The nanobody in this study covered a stretch of β-strands and loops near the N-terminus of a bacterial DUF2442 domain-containing protein, along with the end of a neighbouring helix. All structures were computed, and each effect on binding was judged from a model of the interface, with nothing measured.

Target: MPSLVAVSALPSYYLQVSYEDGTTGKVNLSHLVGQGVFSAWQDVSFFNQVKVGEFGELTWGQGIDLCPDALYLQLTGKSPEEVFPGSSLNSHA

Starting nanobody: QVQLQESGGGLVQAGGSLRLSCAASGSVSSIDGMGWYRQAPGKEREFVATIFSDGSTLYADSVKGRFTISRDNAKNTVYLQMNSLKPEDTAVYYCAVGREVNGVVRPSDYYWGQGTQVTVSS

Computed backbone of the complex, before any changes:
């Protein structure tokens, strides 16, 4: 899976992301707002603090993180089988 | 086809500044992202910055706060203002423009410039 190289927050709980293979696009996270730890995103200024963490994760700090591989698959419409032929597991999801 | 004309590279002392520019011409109507990648000797090409037609930007963490990307949509031209340059910024800088298809720019949808050398001396 390509690594996440850049992220920024956009209005309406979108993220703009770029990956090391050049893949770039926008991902909607509004469906997660208010669920569990993502209730913190109801403060939009907090949501806007997203960055690439030390381990290549999407992070808001305070233990609130997302795996970038899930966003890559959502953005590209690919399955784990299409990216890692012969794999039945997504080690990052 | 899209043609890219880059300029602005050169030799500069650490702490100095350079401004790169890249003009796109040809079949430019579907271009959304315009930006820059760089490749140092013996390293893979890495993302630097992109600006989109709506004005939103992305930066690599290594350049945030030092580099500023901008564009002139009327001229289809992207600029990279590089301040507080460091020796590790030494690389060939490539203009890259991307076609958006269904909300995404894929690796195969990029057009690339020939590259311009930036050398930062200590």
């Amino acid at each position: 899976m390509p690594s996440l190289v850049a992220v920024s927050a956009l209005p309406s709980y979108y993220l703009q992301v770029s990956y090391e293979d050049g893949t770039t696009g926008k991902v909607n996270l509004s469906h997660l707002v208010g669920q569990g730890v993502f209730s913190a995103w109801q403060d939009v200024s907090f949501f806007n603090q997203v960055k690439v963490g030390e381990f290549g994760e999407l992070t808001w700090g305070q233990g609130i993180d997302l795996c970038p591989d899930a966003l890559y698959l959502q953005l590209t419409g690919k399955s784990p089988e299409e990216v890692f032929p012969g794999s039945s597991l997504n080690s990052h999801a | 086809q899209v043609q890219l004309q880059e300029s602005g590279g050169g030799l500069v002392q650490a702490g100095g500044s350079l401004r790169l520019s890249c003009a796109a011409s040809g079949s430019v109507s579907s271009i959304d992202g315009m930006g820059w990648y760089r490749q140092a000797p013996g390293k893979e090409r890495e993302f630097v910055a992109t600006i989109f037609s709506d004005g939103s930007t992305l930066y690599a963490d290594s350049v945030k706060g030092r580099f500023t990307i901008s564009r002139d949509n009327a001229k289809n031209t992207v600029y990279l203002q590089m301040n507080s340059l460091k020796p590790e910024d030494t690389a060939v800088y490539y203009c890259a423009v991307g076609r958006e298809v269904n909300g995404v720019v894929r690796p195969s949808d990029y057009y690339w410039g020939q590259g311009t050398q930036v050398t930062v001396s200590s």

Residues were numbered sequentially along each chain, without an antibody numbering scheme. At the start, the nanobody's framework residue F47 lay against target V5 and A6, CDR2 covered strand residues including Q16, S18 and K26, and CDR3 ran past D21 to T24 and reached L75 and T76 in the helix. Each mutant carried one swap and was compared with the baseline, the best design up to that point.

## Mutant 1: position 58

Swapping L to F at position 58, in CDR2, made predicted binding much weaker. The leucine had rested on target A6, V7, S8, Q16 and S18, whereas the mutant could not be placed reliably. A rigid ring probably fitted these strands less well than a smaller, branched side chain.

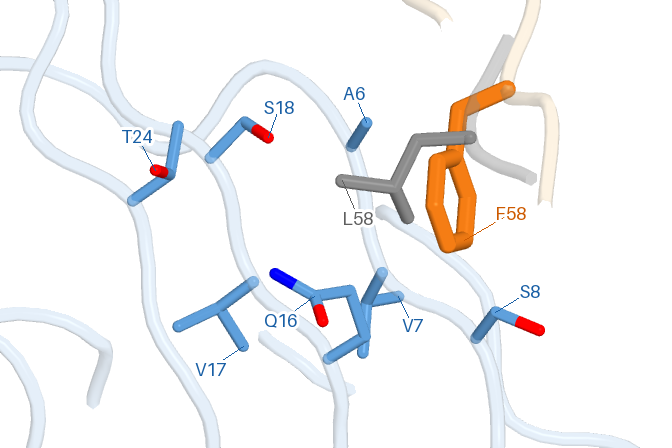
L to F at position 58 beside target A6 to S8, Q16 to S18 and T24, with the old side chain gray, the new one orange and target residues blue. The close-ups each come from a single predicted structure, whose polar contacts are dashed; the text goes by what most predictions agree on, which may be fewer bonds.

## Mutant 2: position 102

N to D at position 102, in CDR3, left predicted binding essentially unchanged. Neither side chain kept a lasting contact with the target, so the added negative charge apparently had little to attract or repel. The baseline kept N102.

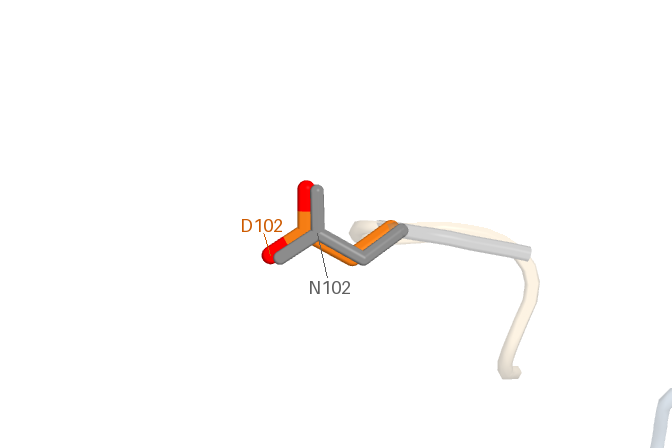
N to D at position 102, with no target residue near enough to draw.

## Mutant 3: position 52

With F to H at position 52, in CDR2, the nanobody was a poorer predicted binder. The phenyl ring had lain against target Q16 and T24, and the histidine version had no dependable pose. Histidine is smaller and more polar, and may have covered the carbon-rich parts of those residues less well.

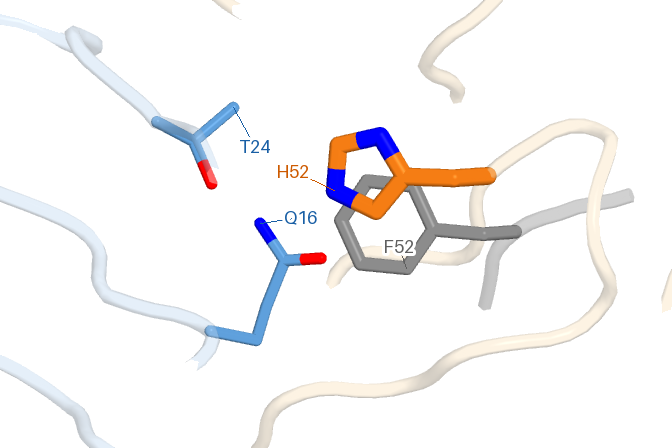
F to H at position 52, shown with target Q16 and T24.

## Mutant 4: position 110

Y to K at position 110, in CDR3, gave a predicted gain and became the baseline. The tyrosine had leaned on target G22 and hydrogen bonded to both its backbone and T24. Lysine kept only the G22 backbone bond. Elsewhere, binder F47 picked up target S18 and F52 picked up G25 and K26, while L58 lost S8. The slimmer, flexible side chain may have let the rest of the nanobody settle more closely.

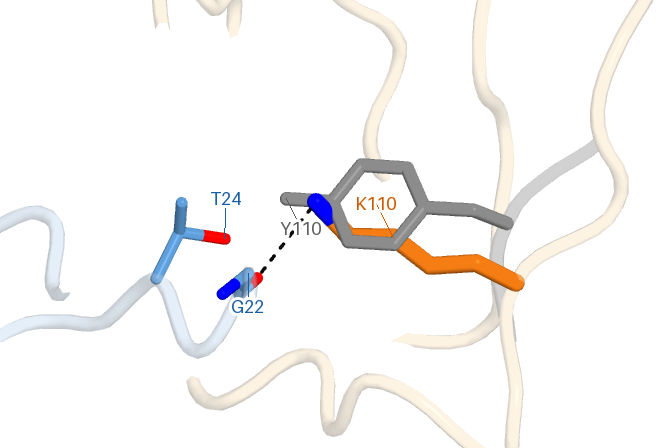
Y to K at position 110, shown with target G22 and T24.

## Mutant 5: position 105

Predicted binding was weaker after V to I at position 105, in CDR3. Both residues made the same backbone-to-backbone hydrogen bond with target T24. Binder L58 regained target S8 and F52 lost G25, partly reversing the rearrangement seen with K110. Even one extra carbon may have nudged the nanobody out of its closer fit.

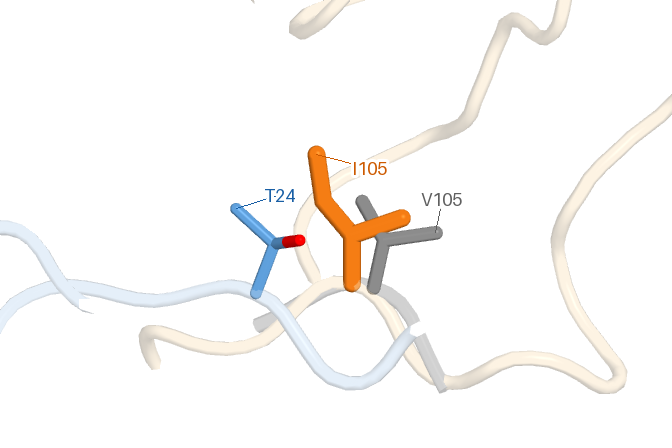
V to I at position 105, next to target T24.

## Mutant 6: position 107

P to I at position 107, in CDR3, brought a large predicted loss. The proline had nestled against target D21, G22 and T23, where a loop runs into a strand, and the mutant lacked a credible pose. Proline offers a compact surface and restricts the backbone, and isoleucine probably reproduced neither property.

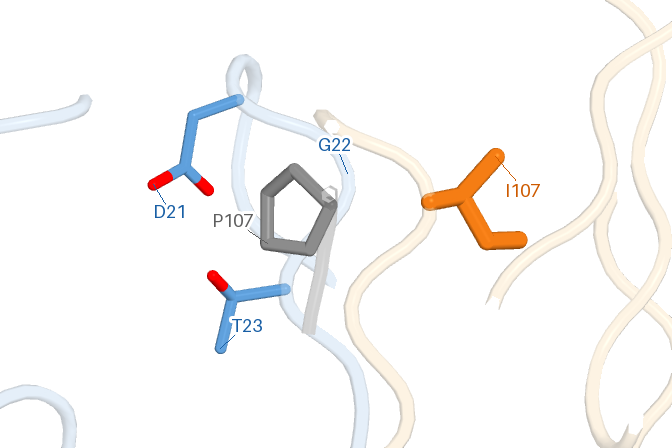
P to I at position 107, shown with target D21, G22 and T23.

## Mutant 7: position 58

L to F at position 58, now alongside K110, was again predicted to diminish binding sharply. In this baseline the CDR2 leucine touched target A6, V7, Q16, V17 and S18. The ring once more left the placement uncertain, suggesting that the change in CDR3 had not made this site more accommodating.

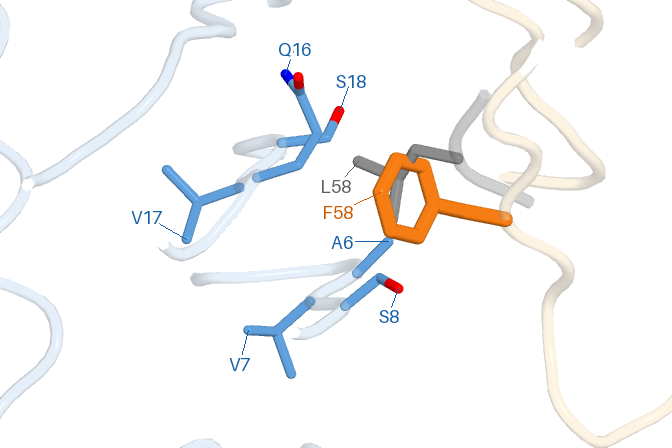
L to F at position 58, shown with target A6 to S8 and Q16 to S18.

## Mutant 8: position 104

The swap of V to F at position 104, in CDR3, produced a far poorer predicted binder. Valine had made a nonpolar contact with target L75 in the helix, but no trustworthy pose emerged with phenylalanine. The ring, although also hydrophobic, was plausibly too bulky for the space between helix and strand.

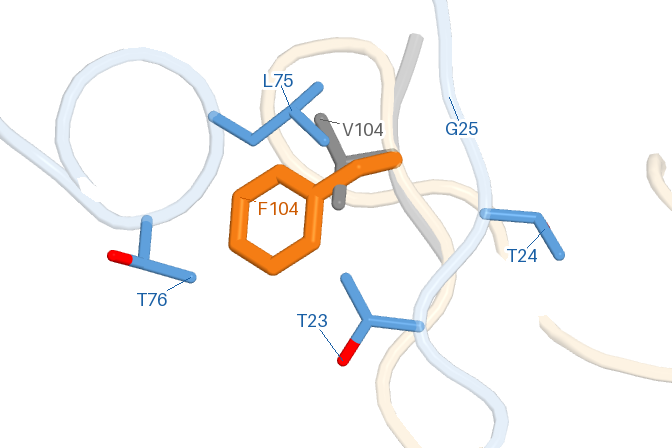
V to F at position 104, shown with target T23 to G25, L75 and T76.

## Mutant 9: position 59

A large predicted loss followed Y to M at position 59, in CDR2. Both residues only grazed target A6, so the contacts did not explain the result. The tyrosine may have supported the nanobody's own structure next to L58.

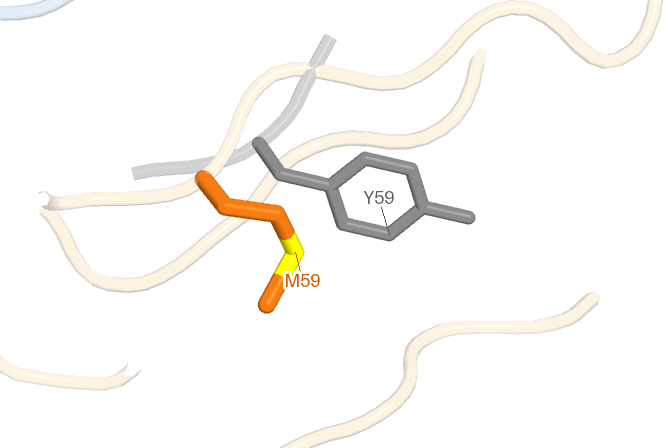
Y to M at position 59, with no target residue close enough to appear.

## Mutant 10: position 110

K to R at position 110 left predicted binding much weaker. Arginine kept lysine's hydrogen bond to the target G22 backbone, lay against G22 and bonded to T24, much as the original tyrosine had. Binder P107 meanwhile lost its contact with G22. The broad guanidinium group may have crowded this corner of CDR3. Matching the charge and adding a hydrogen bond did not make it a substitute for lysine.

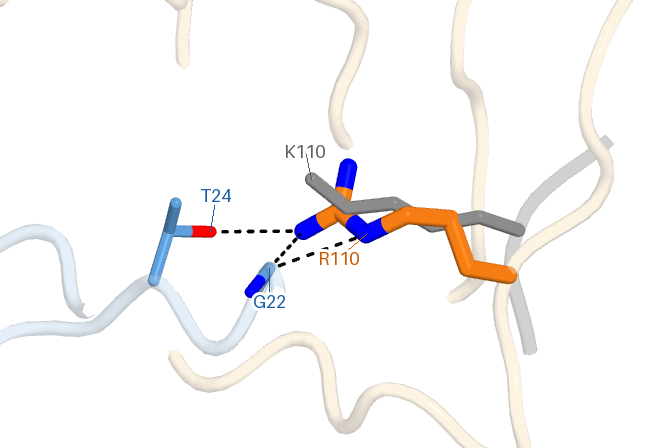
K to R at position 110, shown with target G22 and T24.

## Mutant 11: position 58

Changing L to Y at position 58 was predicted to diminish binding greatly. Leucine's fit against target A6, V7 and Q16 to S18 gave way to an uncertain pose. Tyrosine's hydroxyl offered no rescue, and together with the phenylalanine mutants this suggested that an aromatic ring did not fit here.

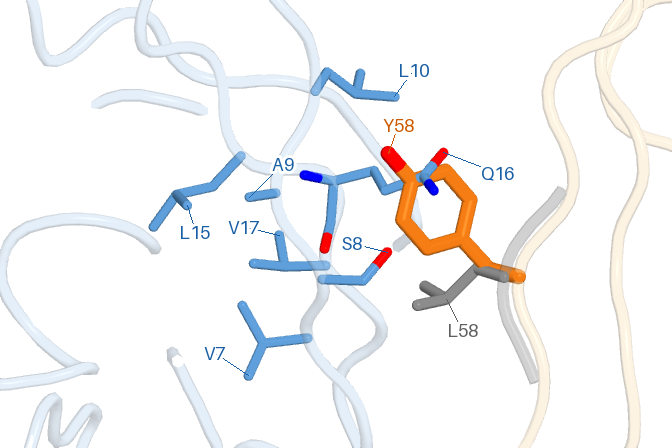
L to Y at position 58, laid onto the earlier design's pose, with target V7 to L10 and L15 to V17.

## Mutant 12: position 103

G to V at position 103, in CDR3, made a much poorer predicted binder. The glycine backbone had hydrogen bonded to the backbone of target K26, and the valine mutant could not be positioned with confidence. Glycine can adopt backbone angles that a β-branched residue resists, and this pairing may have needed that freedom.

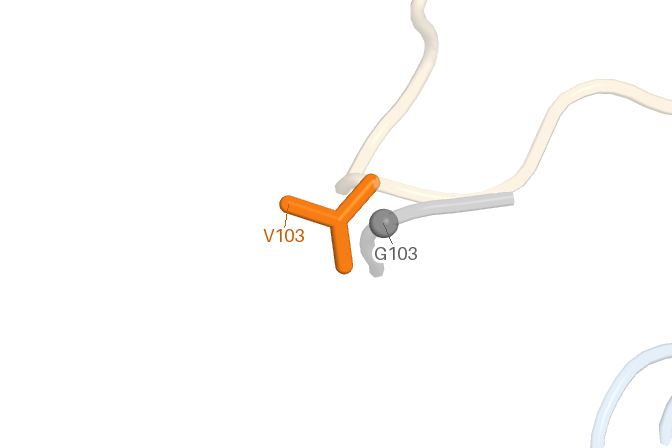
G to V at position 103, with no target residue within drawing range.

## Mutant 13: position 107

For P to R at position 107, the predicted loss was large. Proline's contacts with target D21, G22 and T23 were replaced by no reliable arrangement, although arginine could in principle have paired with D21. As both a nonpolar and a charged replacement had fared badly, proline's shape and stiffness seemed the likelier requirement.

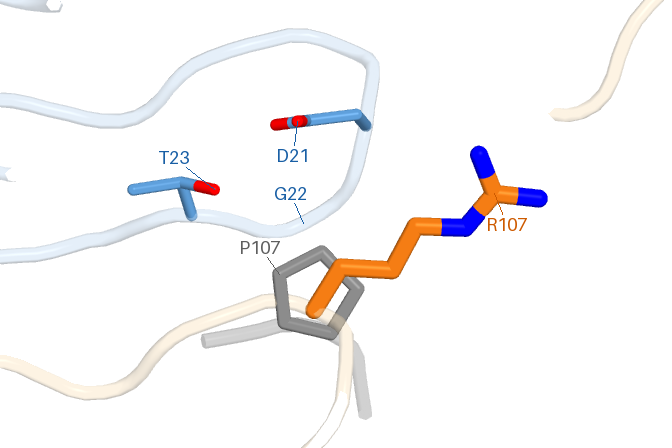
P to R at position 107, beside target D21, G22 and T23.

## Mutant 14: position 56

S to D at position 56, in CDR2, was predicted to boost binding, and the swap joined K110 in the baseline. Serine had hydrogen bonded to target Q16 and K26. Aspartate gave up the Q16 bond, but formed a salt bridge with K26 and sat against both K26 and L10. Binder D54 already paired with that lysine, so the gain probably came from better charge complementarity around it, perhaps helped by the added packing.

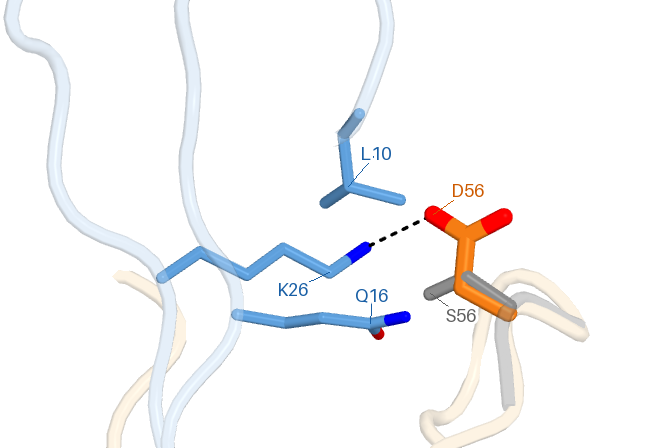
S to D at position 56, shown with target L10, Q16 and K26.

## Mutant 15: position 52

Predicted binding became far weaker with F to L at position 52. The ring had spanned target Q16, T24, G25 and K26, whereas leucine reached only K26. Binder T57 also lost its backbone hydrogen bond to target Q16, and L58 touched S8 again. Taken with the histidine result, this suggested a need for a side chain both broad and nonpolar.

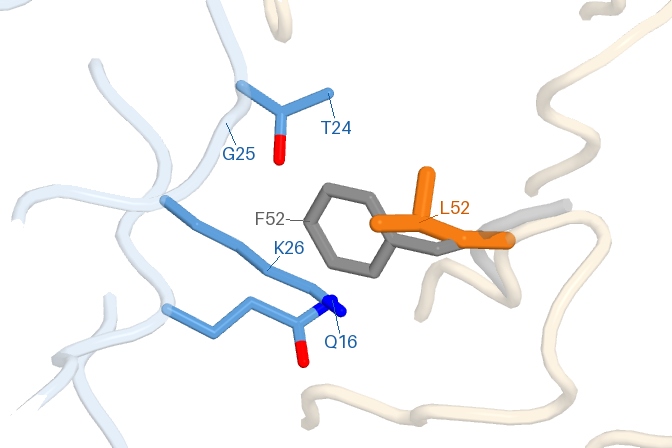
F to L at position 52, shown with target Q16, T24, G25 and K26.

## Mutant 16: position 54

D to F at position 54, in CDR2, resulted in a steep predicted loss. The swap removed a salt bridge to target K26, and the model found no convincing pose. D56 apparently could not compensate, though the bulk of the new ring may have mattered as well as the missing charge.

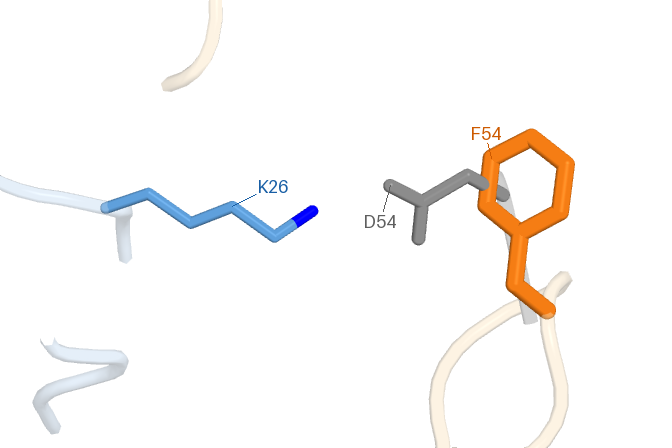
D to F at position 54, next to target K26.

## Mutant 17: position 105

V to H at position 105 yielded a much poorer predicted binder. The backbone hydrogen bond to target T24 survived, so the contacts left the loss unexplained. Isoleucine and histidine are both larger than valine, which hinted at limited room in this part of CDR3.

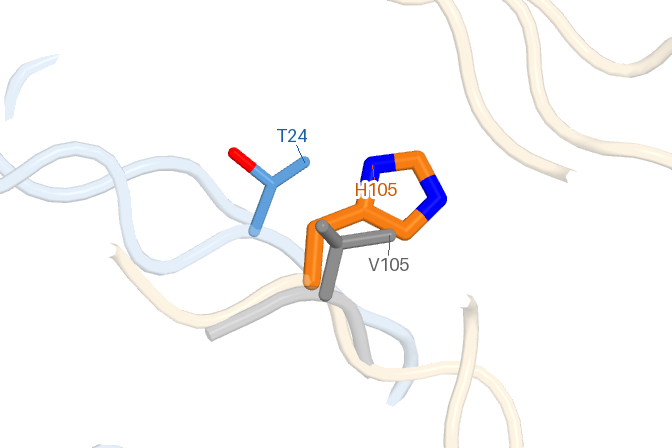
V to H at position 105, beside target T24.

## Mutant 18: position 110

After K to P at position 110, predicted binding was far weaker. Lysine had rested on target G22 and hydrogen bonded to its backbone. Proline held no persistent contact, and binder P107 lost target D21. Proline has neither lysine's reach nor a hydrogen bond donor, and may also have bent the loop, so simply shrinking this residue was not enough.

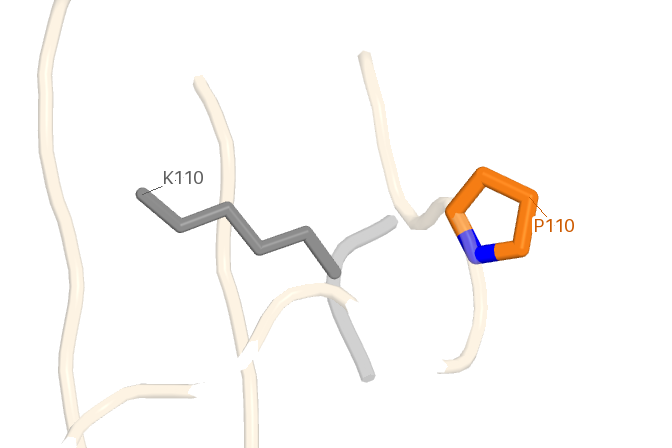
K to P at position 110, with the old binder laid onto the new pose and no target residue near enough to draw.

## Mutant 19: position 104

V to K at position 104 gave a predicted loss. In place of valine's contact with target L75, lysine bonded to the Q74 backbone and lay against T76 and G77, and the nanobody shifted. Binder Y37 gained a hydrogen bond to the target Y19 backbone and touched E20, and binder T50 bonded to S18. However, L58 left target S18, V105 lost its backbone bond to T24, and R106 lost its bond to the T76 backbone. The new contacts apparently did not repay those lost, and as with phenylalanine, a larger residue seemed not to fit the original pose.

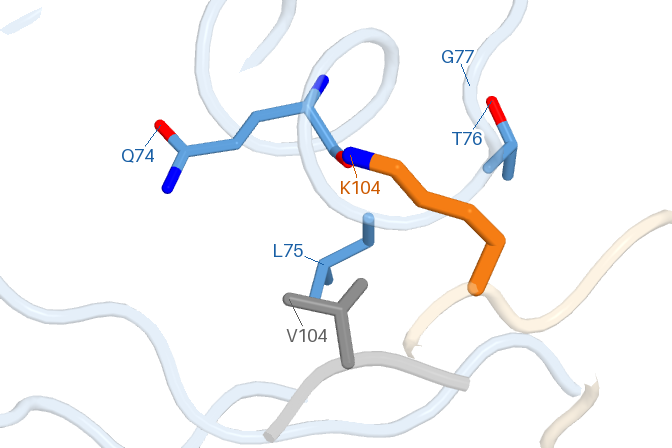
V to K at position 104, with the old binder laid onto the new pose, shown with target Q74 to G77.

## The final design

The best design carried Y to K at position 110 and S to D at position 56. It was a far better predicted binder than the starting nanobody, and its interface was modelled with confidence.

Final nanobody: QVQLQESGGGLVQAGGSLRLSCAASGSVSSIDGMGWYRQAPGKEREFVATIFSDGDTLYADSVKGRFTISRDNAKNTVYLQMNSLKPEDTAVYYCAVGREVNGVVRPSDKYWGQGTQVTVSS

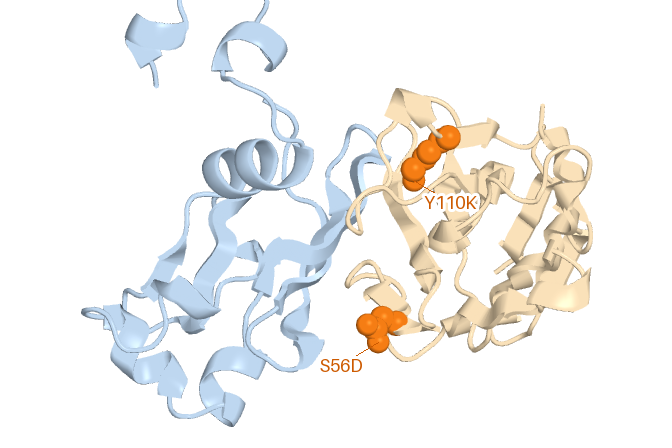
The whole final complex, with the target pale blue, the binder pale orange and the side chains that differ from the start as orange spheres.

## What this target wants from a binder

On the CDR2 side, the predictions favored acidic residues at binder positions 54 and 56, both paired with target K26. They favored a broad nonpolar ring at 52, covering target Q16 and T24 to K26, and leucine rather than an aromatic at 58, against the neighbouring strands. Y59 was worth keeping despite its slight contact.

In CDR3, they favored glycine at 103 and valine at 105, whose backbones paired with target K26 and T24, and a small hydrophobic residue at 104 against L75. Proline at 107 suited target D21 to T23. At 110, lysine bonded to the G22 backbone and outperformed tyrosine, arginine and proline. Position 102 accepted either asparagine or aspartate.

Binder F47, T57 and R106 also contacted the target but were never varied. Nor was framework E44, which sat near the like-charged target E20.

The predictions argued against enlarging positions 58 and 103 to 105, replacing F52 or P107, or trading D54 for a hydrophobic ring. They also gave no reason to pursue extra hydrogen bonds at the expense of the existing fit.